Side chain replacements in a minibinder against a DUF302 protein

The target is a DUF302 domain-containing protein from the Bacteroidota/Chlorobiota group.

Target sequence: MEMFIKSESRYNIIESASKIESALTEANWKIMHVHHLHNSLKNHGYEVLPVIVMEVCRPDYSVRMLSLDNERIYSSLMPCRLSIFKTSDGKTWISRMNSGALAKEAGGVTEEVMTLAFEEIEKILAPLTK

Starting binder sequence: NISEELKEKAVEEFKELLEDFFGNYEPYEDLVELFEEAVDAEGDAALVAKLLKELKELFEEASKSVKKGPVTQEIVFNFAKDILEDAIKKAQ

Modelled complex:
């Protein structure tokens, strides 16, 4: 099982973020927070290539899982996170967990919700990637 | 040291870049202040010109985006801040 999915973006990091923002908004996903990781590390005296992590959520999916006692264990995987980063060859990548594969192990409502969320995110990202 | 006239011109040019991209530079006074600090720290007309060129390139590349939603604006703000903080650090 691949734990993470990495796809090369057709666009630079800023344009990738803009297109993801637009696509998420049109699909009723919320961008809850953006981690400017390379900025944070620079403030601590470290230099790394640009990397941004978007925390994204469909609140109605979150409610379905978080309203159930046994399913709340998966809150450590919430909200969904999309990483946009550059590599030294100048390429831009979009990385995320393979939460669809994890959903099958959970079963029940968790499998249903995580599968829906994963498939929607992959559908949003597909036209932006090579 | 950079002349006061050249510094004022550079600051005006940077405000124009912010206005063009964000629509209004006034909510971004923190970036203007940081730019002024970077100009003072570099103190050399050639270095200030290089700084402005780098910022122009950032905003030109960012302007190719289909939409400039609030998340995109936040990301561009942080890239601009990085450029300015790097200029200050290198002058130290």
């Amino acid at each position: 099982m691949e734990m993470f999915i990495k796809s090369e973006s057709r666009y630079n990091i800023i344009e990738s973020a803009s297109k993801i923002e637009s696509a998420l908004t049109e699909a009723n996903w919320k961008i809850m927070h953006v981690h400017h990781l390379h900025n944070s590390l620079k403030n601590h005296g470290y230099e790394v290539l640009p990397v941004i992590v978007m925390e994204v959520c469909r609140p109605d999916y979150s409610v379905r899982m978080l309203s159930l006692d046994n399913e709340r264990i998966y809150s450590s995987l919430m909200p969904c996170r999309l990483s946009i980063f550059k590599t030294s060859d100048g390429k831009t990548w979009i990385s995320r967990m393979n939460s669809g594969a994890l959903a099958k192990e959970a079963g029940g409502v968790t499998e249903e919700v995580m599968t829906l969320a994963f498939e929607e995110i992959e559908k949003i990202l597909a036209p932006l990637t090579k | 040291n950079i002349s006061e006239e050249l510094k004022e011109k550079a600051v005006e040019e940077f405000k124009e870049l912010l206005e063009d991209f964000f629509g209004n530079y006034e909510p971004y006074e923190d970036l203007v202040e940081l730019f002024e600090e970077a100009v003072d720290a570099e103190g050399d007309a050639a270095l200030v010109a290089k700084l402005l060129k780098e910022l122009k390139e950032l905003f030109e590349e960012a302007s190719k985006s289909v939409k400039k939603g609030p998340v995109t604006q936040e990301i561009v703000f942080n890239f601009a801040k990085d450029i300015l903080e790097d200029a200050i650090k290198k002058a130290q």

All structures and outcomes described here are computational predictions, and none has been tested by experiment.

The first variant makes the binder replacements P27->A and E85->Q, and it ranks level with the starting design, which remains the reference, meaning the best design so far. Loop position 27 has no lasting contact with the target in either form. On helix 4, E85 only grazes target N43, whereas the amide of Q85 hydrogen bonds to target N39 and N43 and rests against K42. Binder N78 meanwhile stops packing against target N39, which may offset the gain.

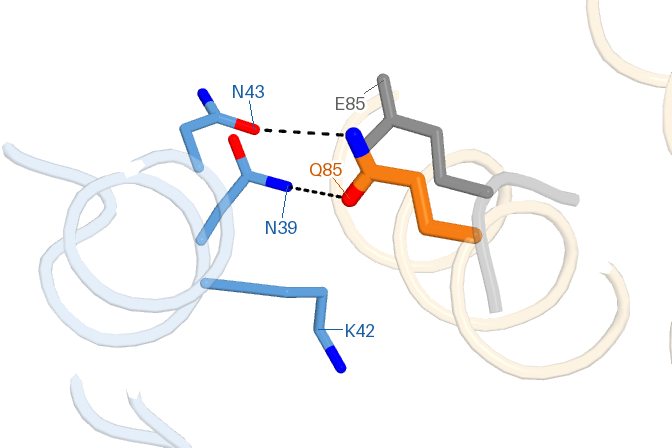
E85->Q beside target N39, K42 and N43, with the old side chain in gray, the new one in orange and target residues in blue. The close-ups each come from a single predicted structure, whose polar contacts are dashed; the discussion ignores those that don't recur across predictions.

With L34->Y and E61->D, predicted binding is essentially unchanged, and neither replacement is kept. Position 34 on helix 2 does not engage the target. On helix 3, the shorter D61 retains the hydrogen bond to target N12 but gives up the packing against it, while binder L58 gains contact with target I14.

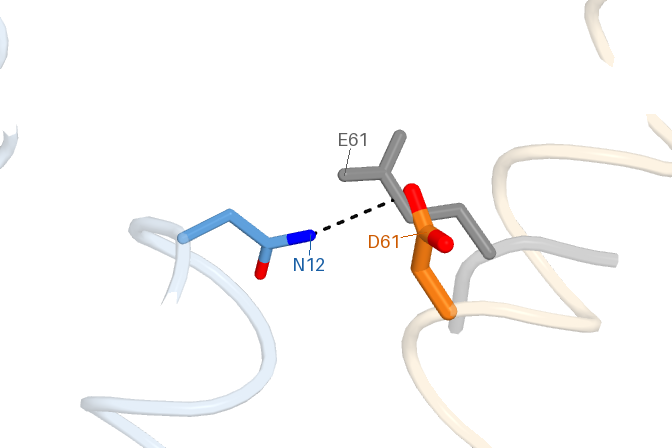
E61->D next to target N12.

Combining T72->S with D82->E decreases predicted affinity. The variant cannot be placed reliably on the target, so only the old contacts offer clues. Both positions lie on helix 4, where T72 rests against target S18 and hydrogen bonds to E21, and D82 hydrogen bonds to target H38 and N39. Serine keeps the hydroxyl and glutamate keeps the charge, which suggests that shape or reach matters at one site or both.

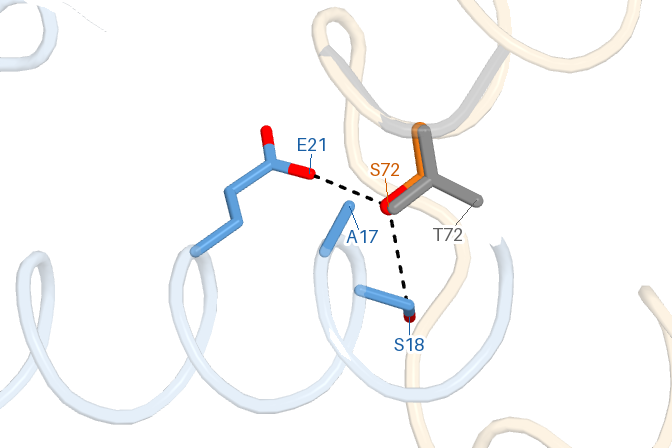
T72->S with target A17, S18 and E21.

The pair V66->S and P70->R leaves the ranking about the same and is not carried forward. Neither residue at loop position 66 holds a target contact. At the start of helix 4, proline only brushes target E21, while R70 makes a backbone hydrogen bond to it and also bonds to the backbone of target I31. Binder T72, E74 and F79 each lose some packing, so the new bonds may simply compensate.

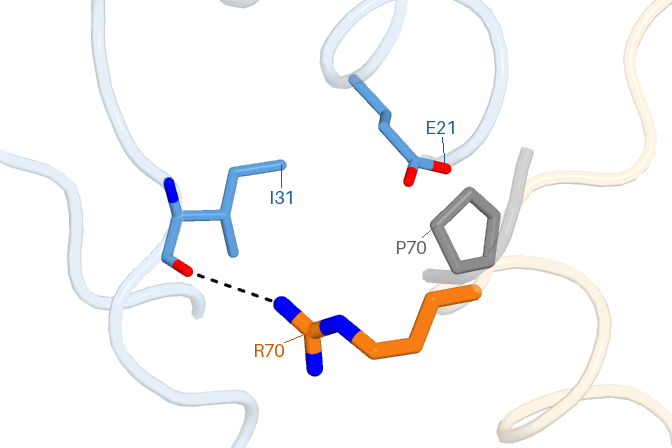
P70->R with target E21 and I31.

A variant carrying E74->H and F79->M on helix 4 is predicted to bind far worse, and its position on the target is uncertain. In the reference, E74 lies against target H36 and hydrogen bonds to it, and the F79 ring sits among target I13, I14, H38 and P50. A carboxylate is a good partner for histidine, and a flat nonpolar ring suits a largely hydrophobic patch, so either loss could be responsible.

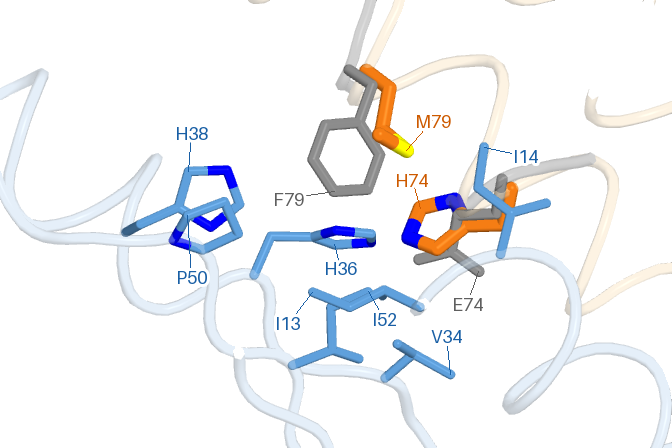
F79->M and E74->H among target residues including I13, I14, H36, H38 and P50.

At the same positions, E74->K and F79->H rank far lower than the reference. No dependable complex emerges. Lysine cannot accept a hydrogen bond from target H36, and histidine, although aromatic, is probably too polar for the patch around target I13 and I14.

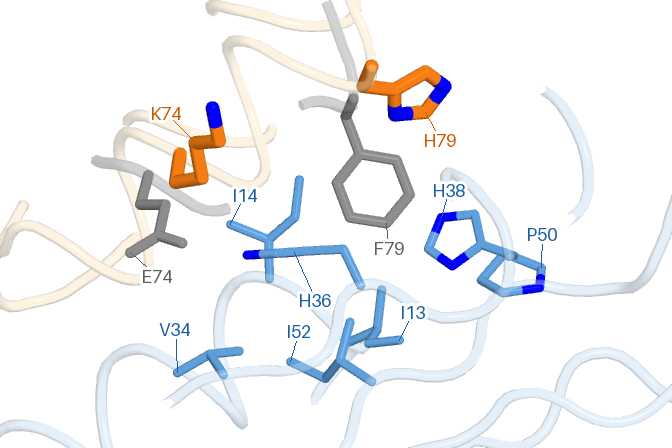
F79->H and E74->K among target residues including I13, I14, H36, H38 and P50.

When E61->D, S65->H, E85->Q and K89->F are made together, predicted affinity increases, and this variant becomes the reference. In the loop after helix 3, S65 only skims the target, while the larger H65 lies against target E15. Q85 again hydrogen bonds to target N39 and N43. However, D61 loses its hold on target N12, binder N78 no longer packs against target N39, and F89 on helix 4 makes no persistent contact. Since D61 and Q85 appeared earlier in neutral variants, H65 or F89 may contribute, but no replacement is isolated.

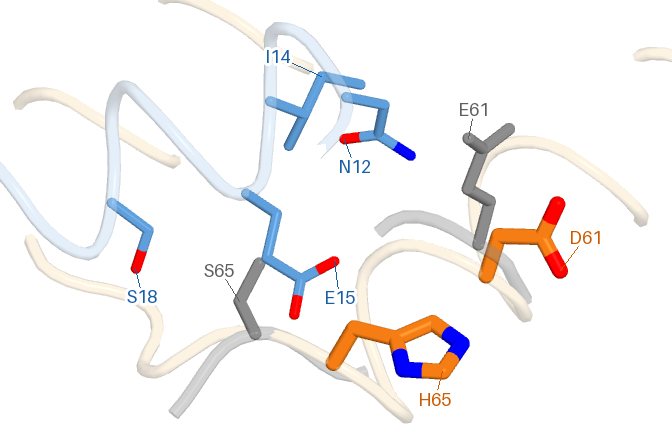
S65->H and E61->D with target N12, I14, E15 and S18.

On this new background, P70->I with D82->A greatly reduces predicted binding and leaves the binding mode unresolved. P70 has little contact to lose, although its rigidity may help to start helix 4. D82 hydrogen bonds to target H38 and N39 and has a backbone hydrogen bond with K42, and a methyl group cannot take over the polar role of its side chain.

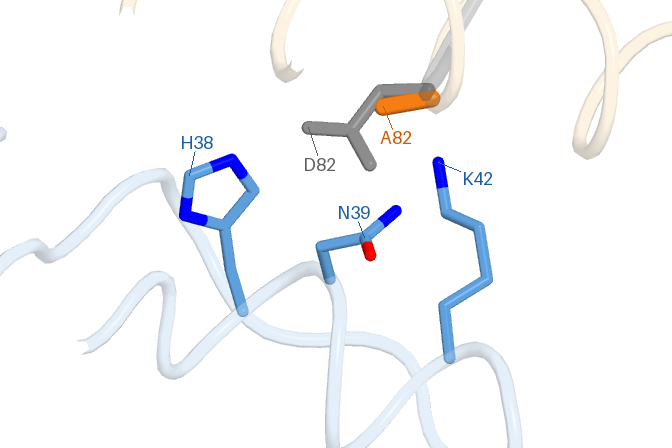
D82->A near target H38, N39 and K42, with the variant laid onto the reference pose.

The set L58->Y, V66->M, I75->A and D82->S ranks far lower, with no trustworthy placement. In the current reference, L58 on helix 3 grazes target I14, V66 lies against target I14, E15 and S18, and I75 on helix 4 meets target I52. Alanine would shrink that hydrophobic contact and serine may not reach the partners of D82, but the larger residues at 58 and 66 could also interfere.

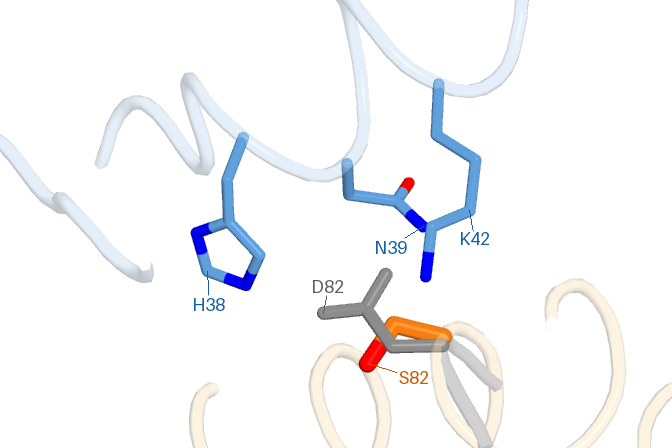
D82->S near target H38, N39 and K42, superimposed on the reference pose.

With H65->A and D86->G, the modelled interface improves greatly, and both replacements enter the reference. A65 only brushes target E15 and S18. On helix 4, G86 gives up a salt bridge to target K42 but also removes a negative charge close to target E47. Helix 3 gains contacts: binder D61 makes a backbone hydrogen bond with target N12, A62 meets target I14, and K64 meets target E15. Less repulsion and closer seating around the smaller residues are both plausible causes.

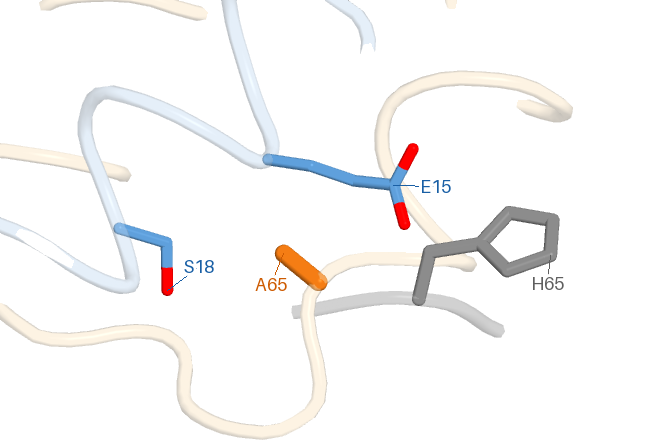
H65->A with target E15 and S18.

Predicted affinity decreases for E42->L with F79->M. Position 42 on binder helix 2 stays out of the interface. M79 still touches target I13 and I14 but lacks the ring's contacts with H38 and P50, and packing is also lost between binder I75 and target V34 and between binder D82 and target N39. Incomplete coverage of the patch is the likelier cause.

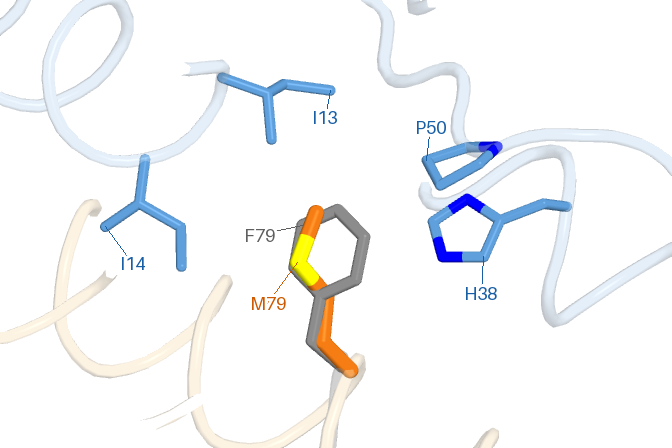
F79->M with target I13, I14, H38 and P50.

The variant with A62->Y and D82->Q is predicted to bind far worse and has no well-defined orientation. A62 lies against target I14, where tyrosine may not fit. D82 now packs against target H38, N39 and K42, with a hydrogen bond to N39 and a salt bridge to K42 that neutral glutamine cannot form.

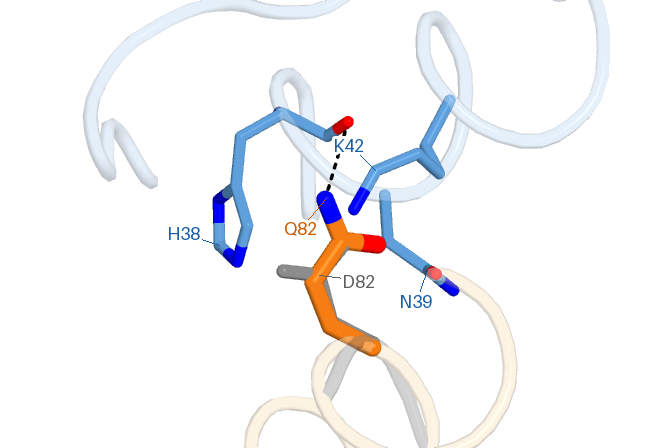
D82->Q with target H38, N39 and K42.

Introducing P70->Q and D82->W lowers the ranking sharply. The new contacts cannot be assigned, but tryptophan would put a bulky, uncharged ring into the polar site that aspartate occupies. Because proline 70 was replaced once without a net penalty, suspicion falls mainly on position 82.

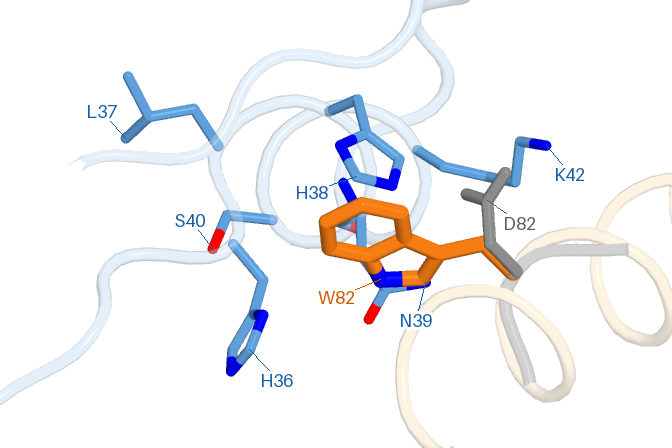
D82->W near target H36, H38, N39 and K42, overlaid on the reference pose.

For A62->V together with T72->K, predicted binding is much reduced, and the complex is too uncertain to interpret. Valine adds branching where alanine meets target I14. Lysine might be expected to attract target E21, but it probably cannot reproduce the compact fit of threonine against target S18 and E21.

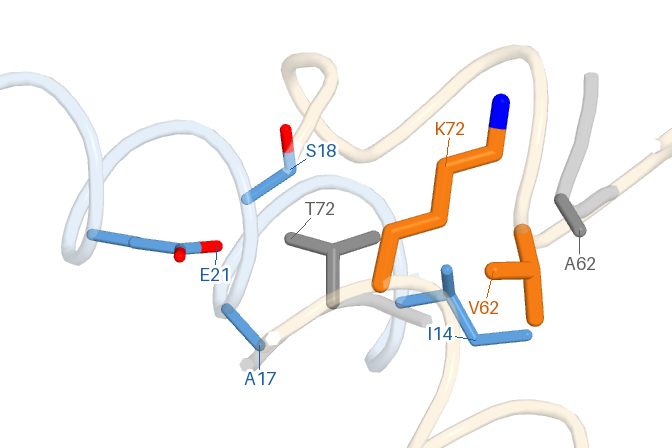
T72->K and A62->V near target I14, A17, S18 and E21, laid onto the reference pose.

With K67->Q and E74->R, the modelled interface deteriorates severely. In the loop, Q67 keeps the backbone hydrogen bond to target S18 and adds a bond to S22. R74 hardly reaches target H36, losing the hydrogen bond and packing of glutamate. Binder I75 picks up contact with H36, while D82 loses its packing against target H38. Position 74 seems the likelier source of the penalty.

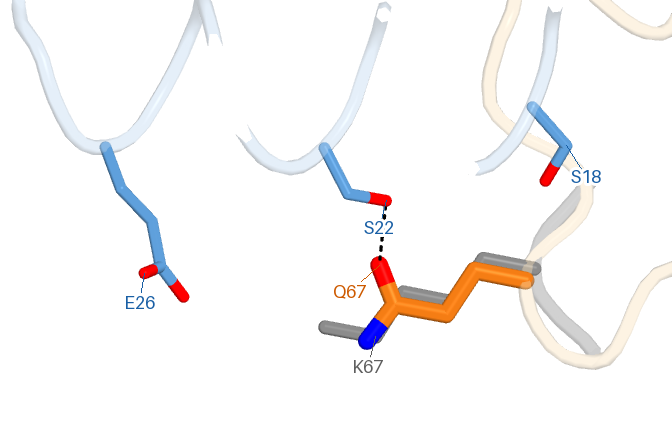
K67->Q with target S18, S22 and E26.

Pairing F79->H with F89->K causes a large decrease in predicted affinity, and no reliable arrangement is found. Histidine again brings polarity to the hydrophobic patch. In this reference F89 rests against target K42, so restoring lysine could also bring like charges together.

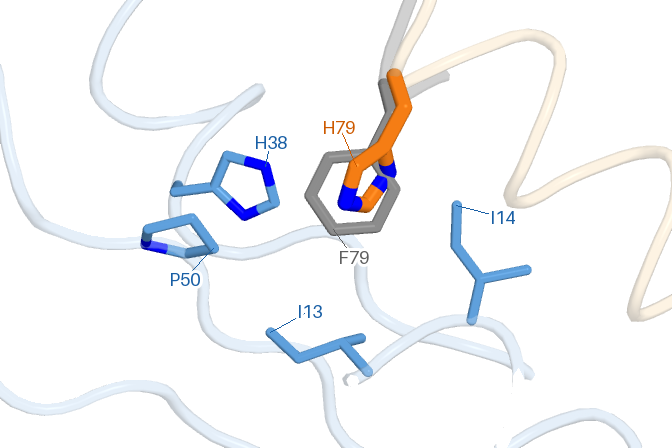
F79->H with target I13, I14, H38 and P50.

The combination of E74->K and D82->A ranks lower. K74 has no sustained contact with target H36, and A82 retains only packing against target N39. Binder I75 and F79 gain contacts with target H36 and I52, respectively, which apparently do not make up for the lost polar bonds. The contacts do not establish why the penalty is smaller than in earlier variants containing either replacement.

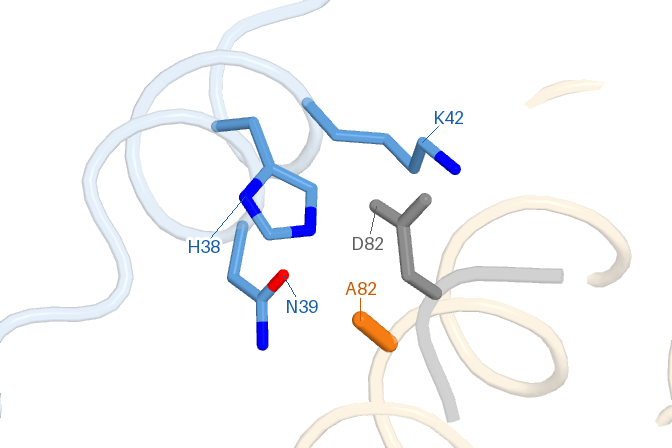
D82->A with target H38, N39 and K42.

A binder bearing L58->N and N78->M is predicted to bind far worse. Position 58 only grazes target I14 before and after. On helix 4, M78 lies against target H36 and N39 but lacks the hydrogen bond of asparagine to H36. Binder D61 also loses its bond to target N12, and D82 its packing against target N39. These losses may matter, or a polar residue at 58 may unsettle helix 3.

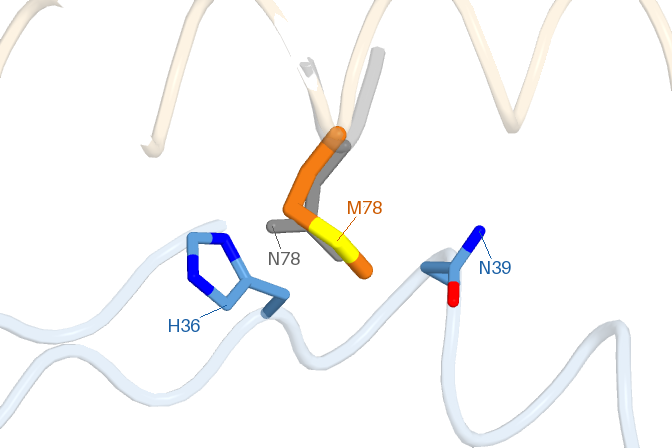
N78->M with target H36 and N39.

With E33->K and K67->D, predicted binding is improved, and the variant becomes the reference. Position 33 on helix 2 has no stable target contact in either form. D67 preserves the backbone hydrogen bond to target S18 and adds a bond to S22, whose hydroxyl suits a carboxylate. Q67 made that bond too, in a much poorer variant that also changed E74, so the bond is no guarantee, and either charge reversal may contribute here.

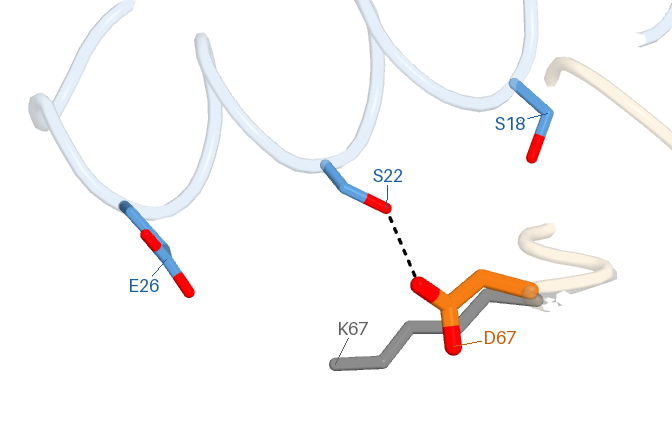
K67->D with target S18, S22 and E26.

This variant is the best overall and ranks far higher than the starting design. It carries E33->K, E61->D, S65->A, K67->D, E85->Q, D86->G and K89->F, and its interface is predicted with confidence.

Final binder sequence: NISEELKEKAVEEFKELLEDFFGNYEPYEDLVKLFEEAVDAEGDAALVAKLLKELKELFEDASKAVDKGPVTQEIVFNFAKDILQGAIFKAQ

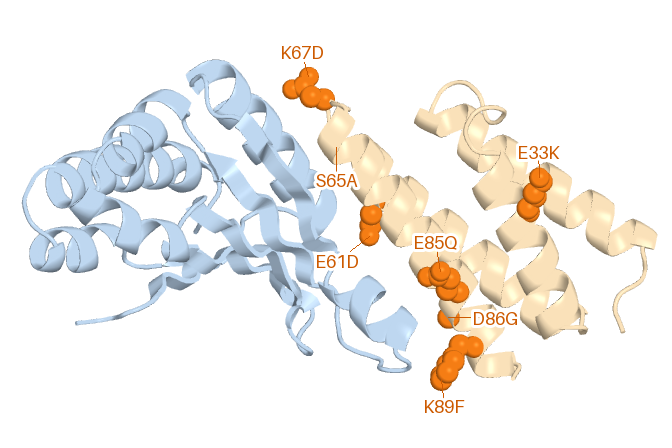
The final complex, with the target in pale blue, the binder in pale orange and side chains that differ from the start as orange spheres.

The predictions favor a binder whose helix 4 covers the target's hydrophobic surface, with V71 on target I31, I75 on V34 and I52, V76 on I14, and the F79 ring across I13, I14, H38 and P50. Around these they favor specific polar partners: threonine at 72 for target S18 and E21, glutamate at 74 and perhaps asparagine at 78 for target H36, and aspartate at 82 for target H38, N39 and K42. The gains come at the margins, in variants with small residues at binder positions 65 and 86, aspartate at 67 and glutamine at 85.

The predictions disfavor methionine or histidine at binder position 79, basic residues at 74, extra bulk at 62, and every tested departure from T72 or D82, however conservative. Because the replacements were always made in groups, these preferences are inferences, best supported at 74, 79 and 82, where different combinations repeatedly lower predicted affinity.